Mutational analysis of an antibody Fv designed against PilT

The target is twitching motility protein PilT from Paenibacillus: MIGTVVTLSRFLLDTNVCIYCLDGNPKIINYLGDIIRNPHNELILSVITEAELFSSTKVYNNPSLKAEISSFIDSTDEVKEITREIACTAGEIRAYFHQNLGKKIKLPDALIAATAIHLKATLVSNNDRDFTDALSRYETVYYNPVK

The starting Fv, numbered sequentially along VH and along VL, is: VH: QVQLQESGPGLVAPSQSLSITCTVSGFFSRLGLINWVRQPPGKGLEWLGMIYSDGSTRYNSALKSRLSISKDNSKSQVFLKMNSLHTDDTARYYCARQQLLYLAYWGQGTTVTVSS VL: DIVLTQSPASLSASVGETVTITCRASGNLGGVVAWYQQKQGKSPQLLVYYADRLADGVPSRFSGSGSGTQYSLKINSLQPDDFGSYYCQHQDDEVTFGGGTKLEIK

Computed backbone of the complex, before any changes:
């Protein structure tokens, strides 16, 4: 139960959660609503998520959808840029996946994981497979609100 | 901007049913977060209910037994049905698109008069 | 269930005046308050969300404030276009509106 102790908490939303929110998935709306109702909580996006939300040709060709997405992004507490430190951590996560797990994690996912690590934010996503492993060597919390 | 337009019957007799359609000009991947709000003449706003992207609904508890909200994604339409109409159901009926916890985009509204 | 009480119910003011409209809740809203403006014969339009954030295109003479159970909308230097009705709103399980405040030209 989030909010039983007054604590400043940051939540980094992955792209899939943002899409569910924009669509109006009830589990996501209820989860984010609870976060927003606590003024000590912050909702944060990566610039990677901003790029991904604008990437479809449907959005590109629809000014109303583009404006809705812009409004959603502007309503969050921060859009976090990729720093050199975040980029370095993302690279280390990818190297760890390759060397120790025999897997490839996509660079956008590694950057989002690294952003959560550096912000000390809870990473909120529906990509358990990659993010459980990406965060396994860090104290960063992962939460999937659609389970 | 997201555009919404309501279409309704205008005049309806008491005890009959009301059906109103909300046509939405766009949505990201699934149609959801459409709320229905009414306003009787000279009075305030009253929320009726809403539909989520998965088709699940919430209703004003005082009116729940008479309300049904549904949608058709392929037509980009949300439907409000209200049964057992009374003259005090006379109002302007709006659909509105929610963003997070607030009603960011509103239709023009359609007036429904319940009279014999 | 949350009850929102707006005051005053109606208000007369002149162009150039500053007015404040209040919204009091029966329970803590956590800053989840929106304000809407409705001009005569028109649809409501969002002015303020999350208690103090201005919606896109809203002039800076509008401002929202408050916390807990008490919230306010302030309009500085009233313009002729500002006359109409104002509603506060909260959402949790249901959407709740205040009773409204009618702002009339004096």
């Amino acid at each position: 139960m989030i909010g039983t102790v007054v604590t400043l908490s940051r939540f980094l939303l992955d792209t899939n959660v943002c899409i569910y929110c924009l669509d109006g998935n009830p589990k996501i709306i209820n989860y984010l609503g609870d976060i927003i109702r606590n003024p000590h909580n912050e909702l944060i996006l990566s610039v990677i998520t901003e790029a991904e939300l604008f990437s479809s040709t449907k959005v590109y060709n629809n000014p109303s959808l583009k404006a809705e997405i812009s409004s959603f992004i502007d309503s969050t507490d921060e859009v976090k840029e990729i720093t050199r430190e975040i980029a370095c951590t993302a690279g280390e996560i990818r190297a760890y996946f390759h060397q120790n797990l025999g897997k490839k994690i996509k660079l956008p996912d590694a950057l989002i994981a690294a952003t959560a690590i550096h912000l000390k934010a809870t990473l909120v996503s529906n990509n358990d497979r990659d993010f459980t492993d990406a965060l396994s060597r860090y104290e960063t919390v992962y939460y999937n609100p659609v389970k | 901007q997201v555009q919404l337009q309501e279409s309704g019957p205008g005049l309806v007799a008491p005890s009959q049913s009301l059906s109103i359609t909300c046509t939405v000009s766009g949505f990201f991947s699934r149609l959801g977060l459409i709320n229905w709000v009414r306003q009787p003449p000279g009075k305030g706003l009253e929320w009726l209910g809403m539909i989520y992207s998965d088709g699940s609904t919430r209703y004003n508890s005082a009116l729940k037994s008479r309300l049904s909200i549904s949608k058709d994604n392929s037509k980009s339409q949300v439907f409000l049905k209200m049964n057992s109409l009374h003259t005090d159901d006379t109002a302007r009926y709006y659909c509105a698109r929610q963003q997070l916890l607030y009603l960011a985009y509103w239709g023009q509204g359609t007036t429904v008069t319940v009279s014999s | 269930d949350i009850v929102l009480t707006q005051s005053p119910a109606s208000l007369s003011a002149s162009v150039g005046e500053t007015v404040t409209i209040t919204c009091r809740a029966s329970g803590n809203l956590g800053g989840v308050v929106a304000w809407y403006q409705q001009k005569q014969g028109k649809s409501p339009q969002l002015l303020v969300y999350y208690a103090d954030r201005l919606a896109d295109g809203v002039p800076s003479r509008f401002s929202g404030s408050g916390s807990g159970t008490q919230y306010s909308l302030k309009i500085n230097s009233l313009q002729p276009d500002d006359f109409g009705s104002y509603y506060c709103q909260h959402q949790d399980d249901e959407v709740t509106f205040g009773g409204g405040t009618k702002l009339e030209i004096k």

All structures and binding effects described here are computed, not measured.

The first variant carries VH A104Q in CDR-H3, where the alanine makes no stable target contact. The mutation is predicted to improve binding. VH Gln104 hydrogen-bonds to target Ser71, suggesting that the longer polar side chain reaches a partner unavailable to alanine. This variant becomes the template, the design on which further mutations are made.

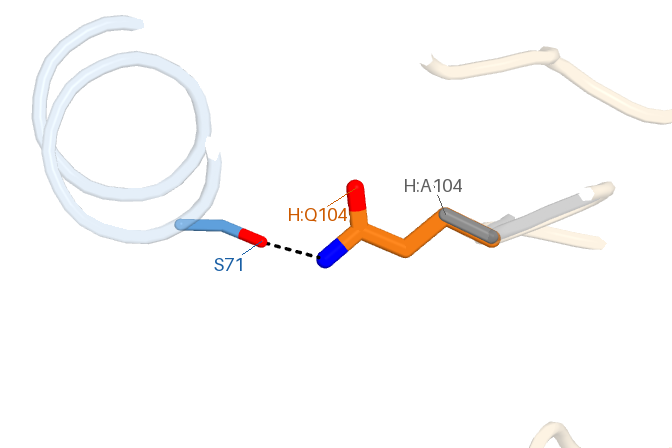
VH A104Q is shown with target Ser71, with the old side chain gray, the new one orange and the target blue. Each close-up shows one of several predicted models, with close polar atoms joined by dashes; some don't hold up in repeat predictions, and the text doesn't count them.

The next variant combines VH S29V, S53N and Q99I, one in each heavy-chain CDR. The original residues hydrogen-bond to target Asp23, to the Gly24 and Asn25 backbone, and to Glu68, Ser71 and Phe72, respectively. Against the template, the combination loses on predicted binding by a wide margin. The Fv docks differently, with VH Asn53 on target Ser71 and Phe72 and VH Ile99 on Asp23 and Gly24. Lost polar anchoring may contribute, but no single mutation can be blamed.

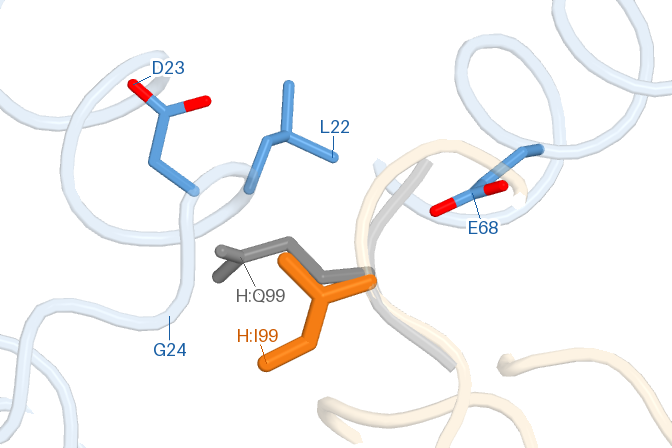
VH Q99I is shown with target Leu22, Asp23, Gly24 and Glu68, the template superposed on the new pose.

VH R30N and Y102R replace a CDR-H1 arginine that grazes target Asp23 and a CDR-H3 tyrosine that grazes Ser71 and Ser75. Predicted binding improves, and both mutations enter the template. VH Asn30 makes no persistent contact, while VH Arg102 hydrogen-bonds to the side chain and backbone of target Ser71. These bonds are a plausible source of the gain, although this variant does not separate the mutations.

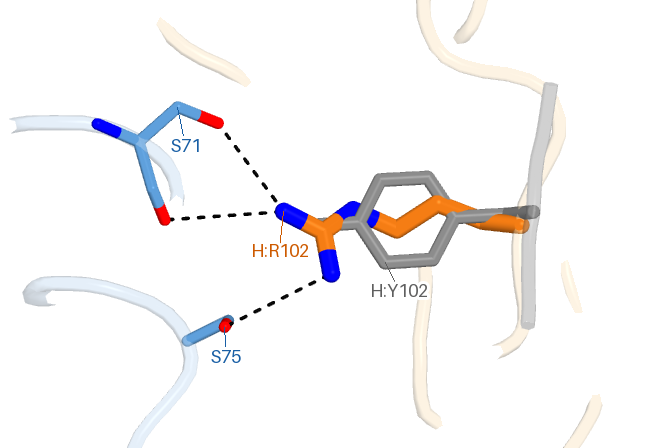
VH Y102R is shown with target Ser71 and Ser75.

VH L100G removes a CDR-H3 side chain that rests against target Cys21, Leu32, Ile36 and Phe72. The predicted consequence for complex formation is a large loss. No reliable pose emerges, plausibly because glycine leaves this hydrophobic patch uncovered and loosens the loop.

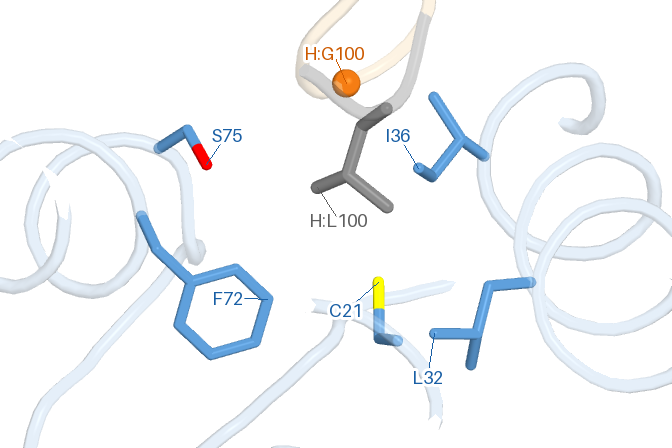
VH L100G is superposed on the template pose beside target Cys21, Leu32, Ile36 and Phe72.

VH F27L and S29Y in CDR-H1 are combined with VH R97T in CDR-H3. The phenylalanine contacts target Glu68, the serine contacts Asp23, and the arginine forms a salt bridge with Glu68 and a hydrogen bond to the Leu22 backbone. The set is expected to impair binding severely. The pose changes, placing VH Tyr29 on target Phe72 and Ser75 and leaving the other mutated residues disengaged. Removal of the salt bridge is one possible cause.

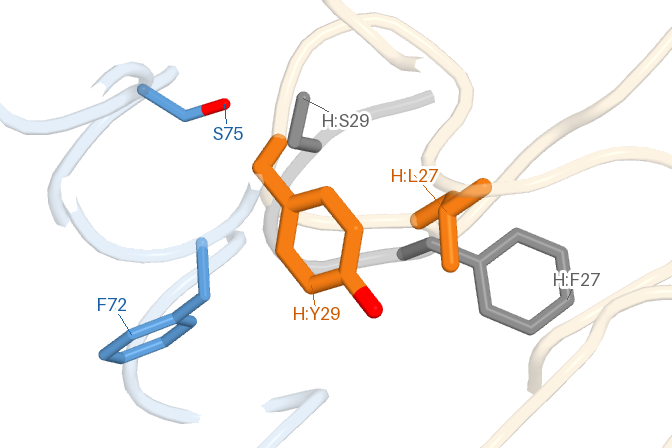
VH S29Y and F27L are shown with target Phe72 and Ser75, the template superposed on the new pose.

VH L33Y and L101M alter a CDR-H1 leucine on target Gly24 and Ile29 and a CDR-H3 leucine on Gly33, Ile36 and Arg37. Against the template, the pair loses on computed binding. VH Tyr33 retains only target Ile29, and VH Met101 only Gly33, suggesting that one or both fit the surface less closely than leucine.

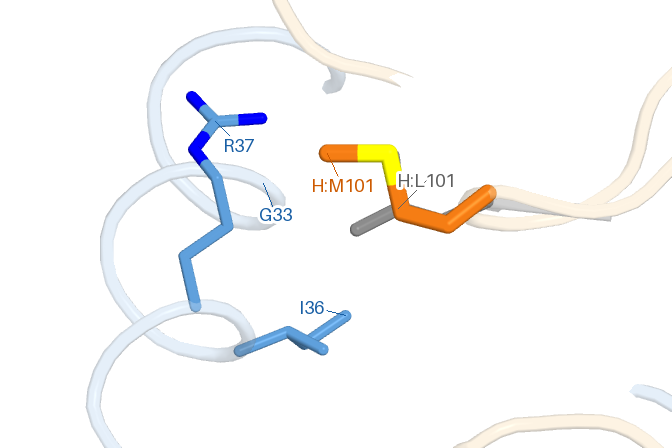
VH L101M is shown with target Gly33, Ile36 and Arg37.

VH Y52H changes a CDR-H2 tyrosine lying against target Pro26 and Ile29. Predicted binding deteriorates. Histidine keeps the Pro26 contact but loses Ile29, probably because its smaller, more polar ring covers less of this nonpolar surface.

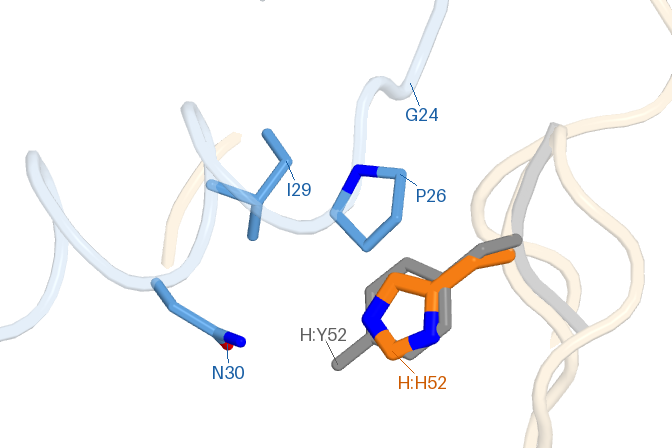
VH Y52H is shown with target Gly24, Pro26, Ile29 and Asn30.

VL V32Y replaces a CDR-L1 valine touching target Ile36 and Arg37. The computed effect on binding is a loss. Tyrosine preserves these contacts and adds a hydrogen bond to the Ile36 backbone, so the contacts do not explain the result.

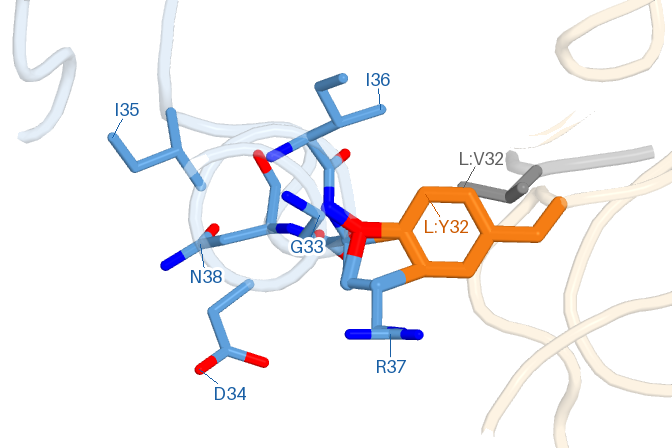
VL V32Y is shown with target residues Gly33 through Asn38.

VH Q99W and R102L replace CDR-H3 residues that both hydrogen-bond to target Ser71, the glutamine also bonding to the Glu68 and Phe72 backbone. Together they are predicted to weaken binding greatly. VH Trp99 lies against target Leu22, Glu68, Ser71 and Phe72, while VH Leu102 makes no stable contact. VH Phe27 also loses target Glu68, and VH Leu100 loses Phe72, so crowding by the indole may compound the loss of hydrogen bonds.

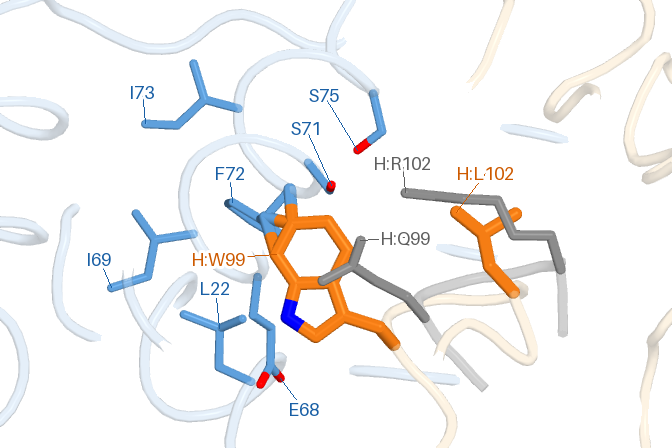
VH Q99W and R102L are shown with target Leu22, Glu68, Ser71 and Phe72.

VH G32D and VL Y50H change a CDR-H1 glycine that brushes target Asp23 and a CDR-L2 tyrosine on Ile36 and Ser75. In predicted binding, the pair falls far behind the template. VH Asp32 touches target Gly24, and VL His50 keeps only Ile36. VL Tyr49 gains a hydrogen bond, but VH Ser53 and Arg97 lose bonds to the target backbone, and VH Tyr52 loses target Ile29. A carboxylate near target Asp23 may displace the neighboring loops, though the smaller VL ring could also contribute.

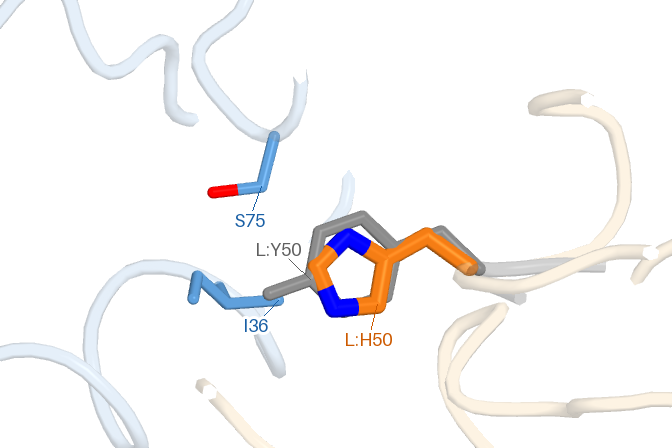
VL Y50H is shown with target Ile36 and Ser75.

VH F27R and VL Y50V replace aromatic residues, the first against target Glu68 and the second against Ile36 and Ser75. Modelled binding deteriorates sharply. No dependable pose is obtained. Any attraction between arginine and target Glu68 apparently fails to offset the lost ring packing.

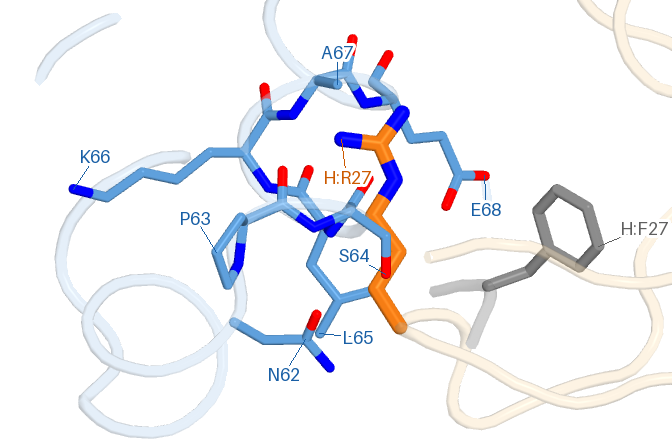
VH F27R is superposed on the template pose beside target residues Asn62 through Glu68.

VH L100Y replaces the leucine on target Cys21, Leu32, Ile36 and Phe72 with an aromatic residue. The expected result is a large loss of binding. As with glycine, the Fv cannot be placed reliably. Tyrosine may be too bulky or too polar at its tip, suggesting that the patch selects for shape as well as hydrophobicity.

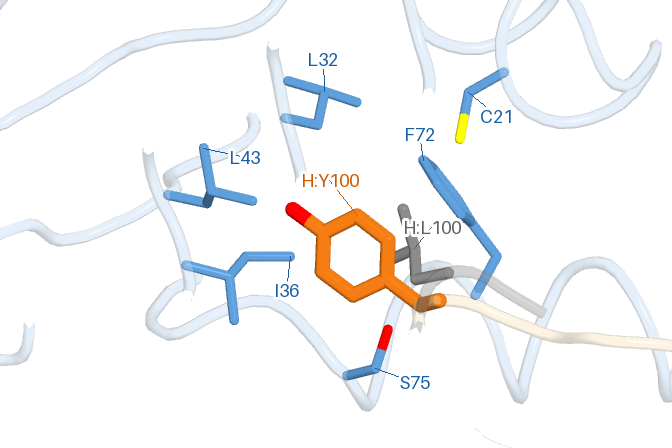
VH L100Y is superposed on the template pose beside target Cys21, Leu32, Ile36 and Phe72.

VH F28W and R97V are combined with VL Q91W. The CDR-H1 phenylalanine nestles against target Ile19, Leu22 and Ile69, the arginine engages Leu22 and Glu68, and the CDR-L3 glutamine bonds through its backbone to Arg37. The set is predicted to impair binding severely. In a different pose, VH Trp28 occupies the patch previously held by VH Leu100, VH Val97 is disengaged, and VL Trp91 grazes target Ser64. A larger ring and a missing salt bridge may both disfavor the original orientation.

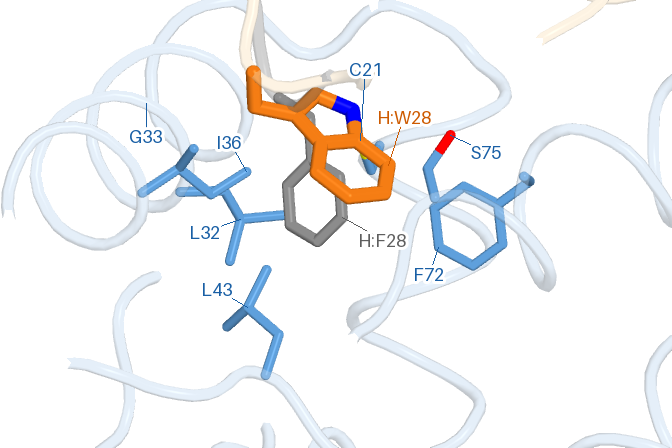
VH F28W is shown with target Cys21, Leu32, Ile36 and Phe72, the template superposed on the new pose.

Another variant carries VH S53N, Q98S and Q99I. VH Ser53 bonds to the backbone of target Asp23 and Gly24, VH Gln98 in CDR-H3 lightly touches Ile29, and VH Gln99 bonds to Glu68, Ser71 and Phe72. The variant wins on predicted binding against the template, which it replaces. VH Asn53 keeps backbone hydrogen bonds and extends its packing across target Asp23, Gly24 and Asn25. VH Ile99 rests on target Phe72, VH Ser98 makes no stable contact, and VH Tyr105 picks up Glu68. Broader loop coverage and nonpolar packing may outweigh the lost glutamine bonds. S53N and Q99I fared poorly alongside S29V on an earlier template, so their effect appears to depend on context.

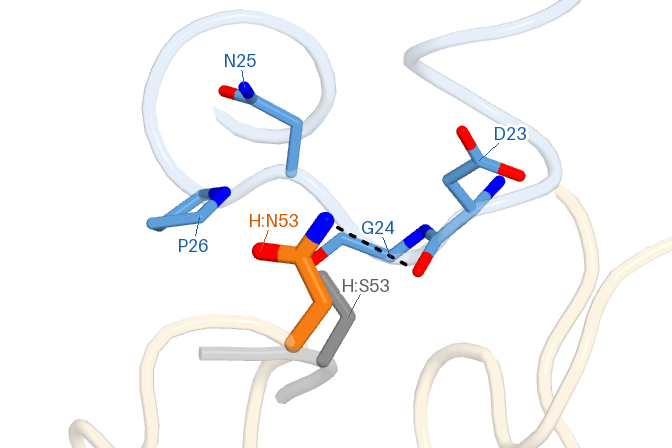
VH S53N is shown with target Asp23, Gly24, Asn25 and Pro26.

VH Y52H recurs on this template, where the tyrosine still contacts target Pro26 and Ile29. Predicted binding declines. Histidine again loses Ile29, supporting the inference that the larger ring is needed to span both residues.

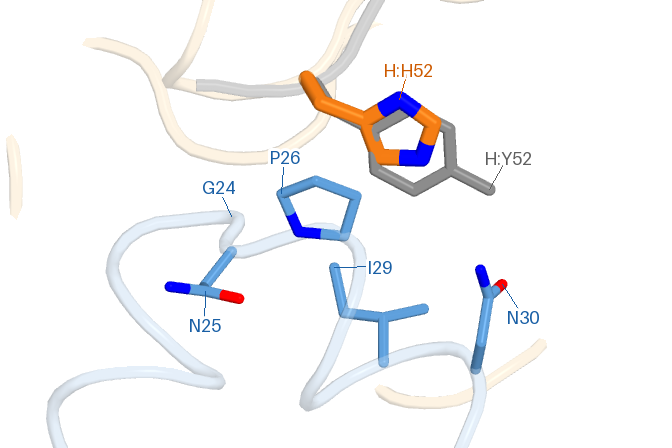
VH Y52H is shown with target Asn25, Pro26, Ile29 and Asn30.

VH R102A truncates the arginine that hydrogen-bonds to target Ser71. The computed consequence for complex formation is a loss. Alanine makes no lasting contact, and new contacts from VH Leu101 and VL Asp92 to target Arg37 apparently do not compensate. This single mutation supports a contribution from the arginine itself.

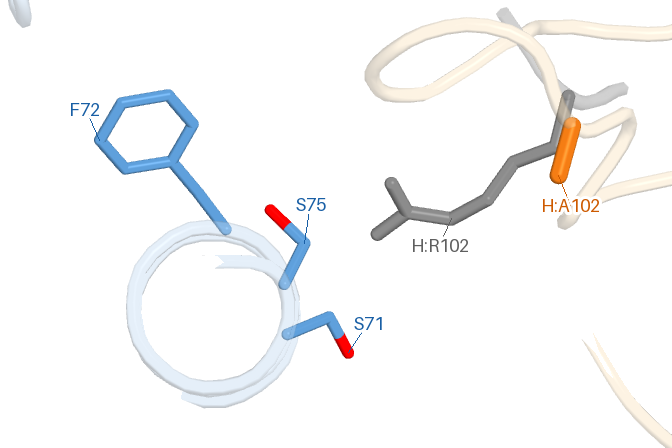
VH R102A is shown with target Ser71, Phe72 and Ser75.

The best design carries VH R30N, S53N, Q98S, Q99I, Y102R and A104Q, with VL unchanged. It has a confidently modelled interface and is predicted to bind far better than the starting Fv. Its sequence is: VH: QVQLQESGPGLVAPSQSLSITCTVSGFFSNLGLINWVRQPPGKGLEWLGMIYNDGSTRYNSALKSRLSISKDNSKSQVFLKMNSLHTDDTARYYCARSILLRLQYWGQGTTVTVSS VL: DIVLTQSPASLSASVGETVTITCRASGNLGGVVAWYQQKQGKSPQLLVYYADRLADGVPSRFSGSGSGTQYSLKINSLQPDDFGSYYCQHQDDEVTFGGGTKLEIK

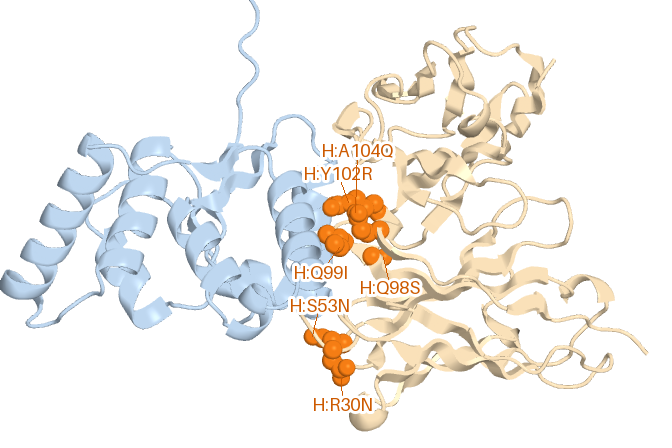
The final complex is shown with the target pale blue, the Fv pale orange and the side chains that differ from the start as orange spheres.

Overall, the predictions favor closely fitted nonpolar side chains bordered by polar anchors. The clearest preferences are leucine at VH 100, on the patch formed by target Cys21, Leu32, Ile36 and Phe72, tyrosine at VH 52 across target Pro26 and Ile29, and long hydrogen-bond donors, VH Arg102 and Gln104, at target Ser71. Valine is preferred to tyrosine at VL 32.

With less certainty, because they change only in combination, the predictions favor phenylalanines at VH 27 and 28, leucines at VH 33 and 101, tyrosine at VL 50, VH Arg97 opposite target Glu68, VH Asn53 along the target Gly24 loop and VH Ile99 on target Phe72. They disfavor glycine or tyrosine at VH 100, histidine at VH 52 and alanine at VH 102, along with combinations that remove the VH Arg97 salt bridge, put tryptophan at VH 28 or 99, or bring an acidic side chain near target Asp23.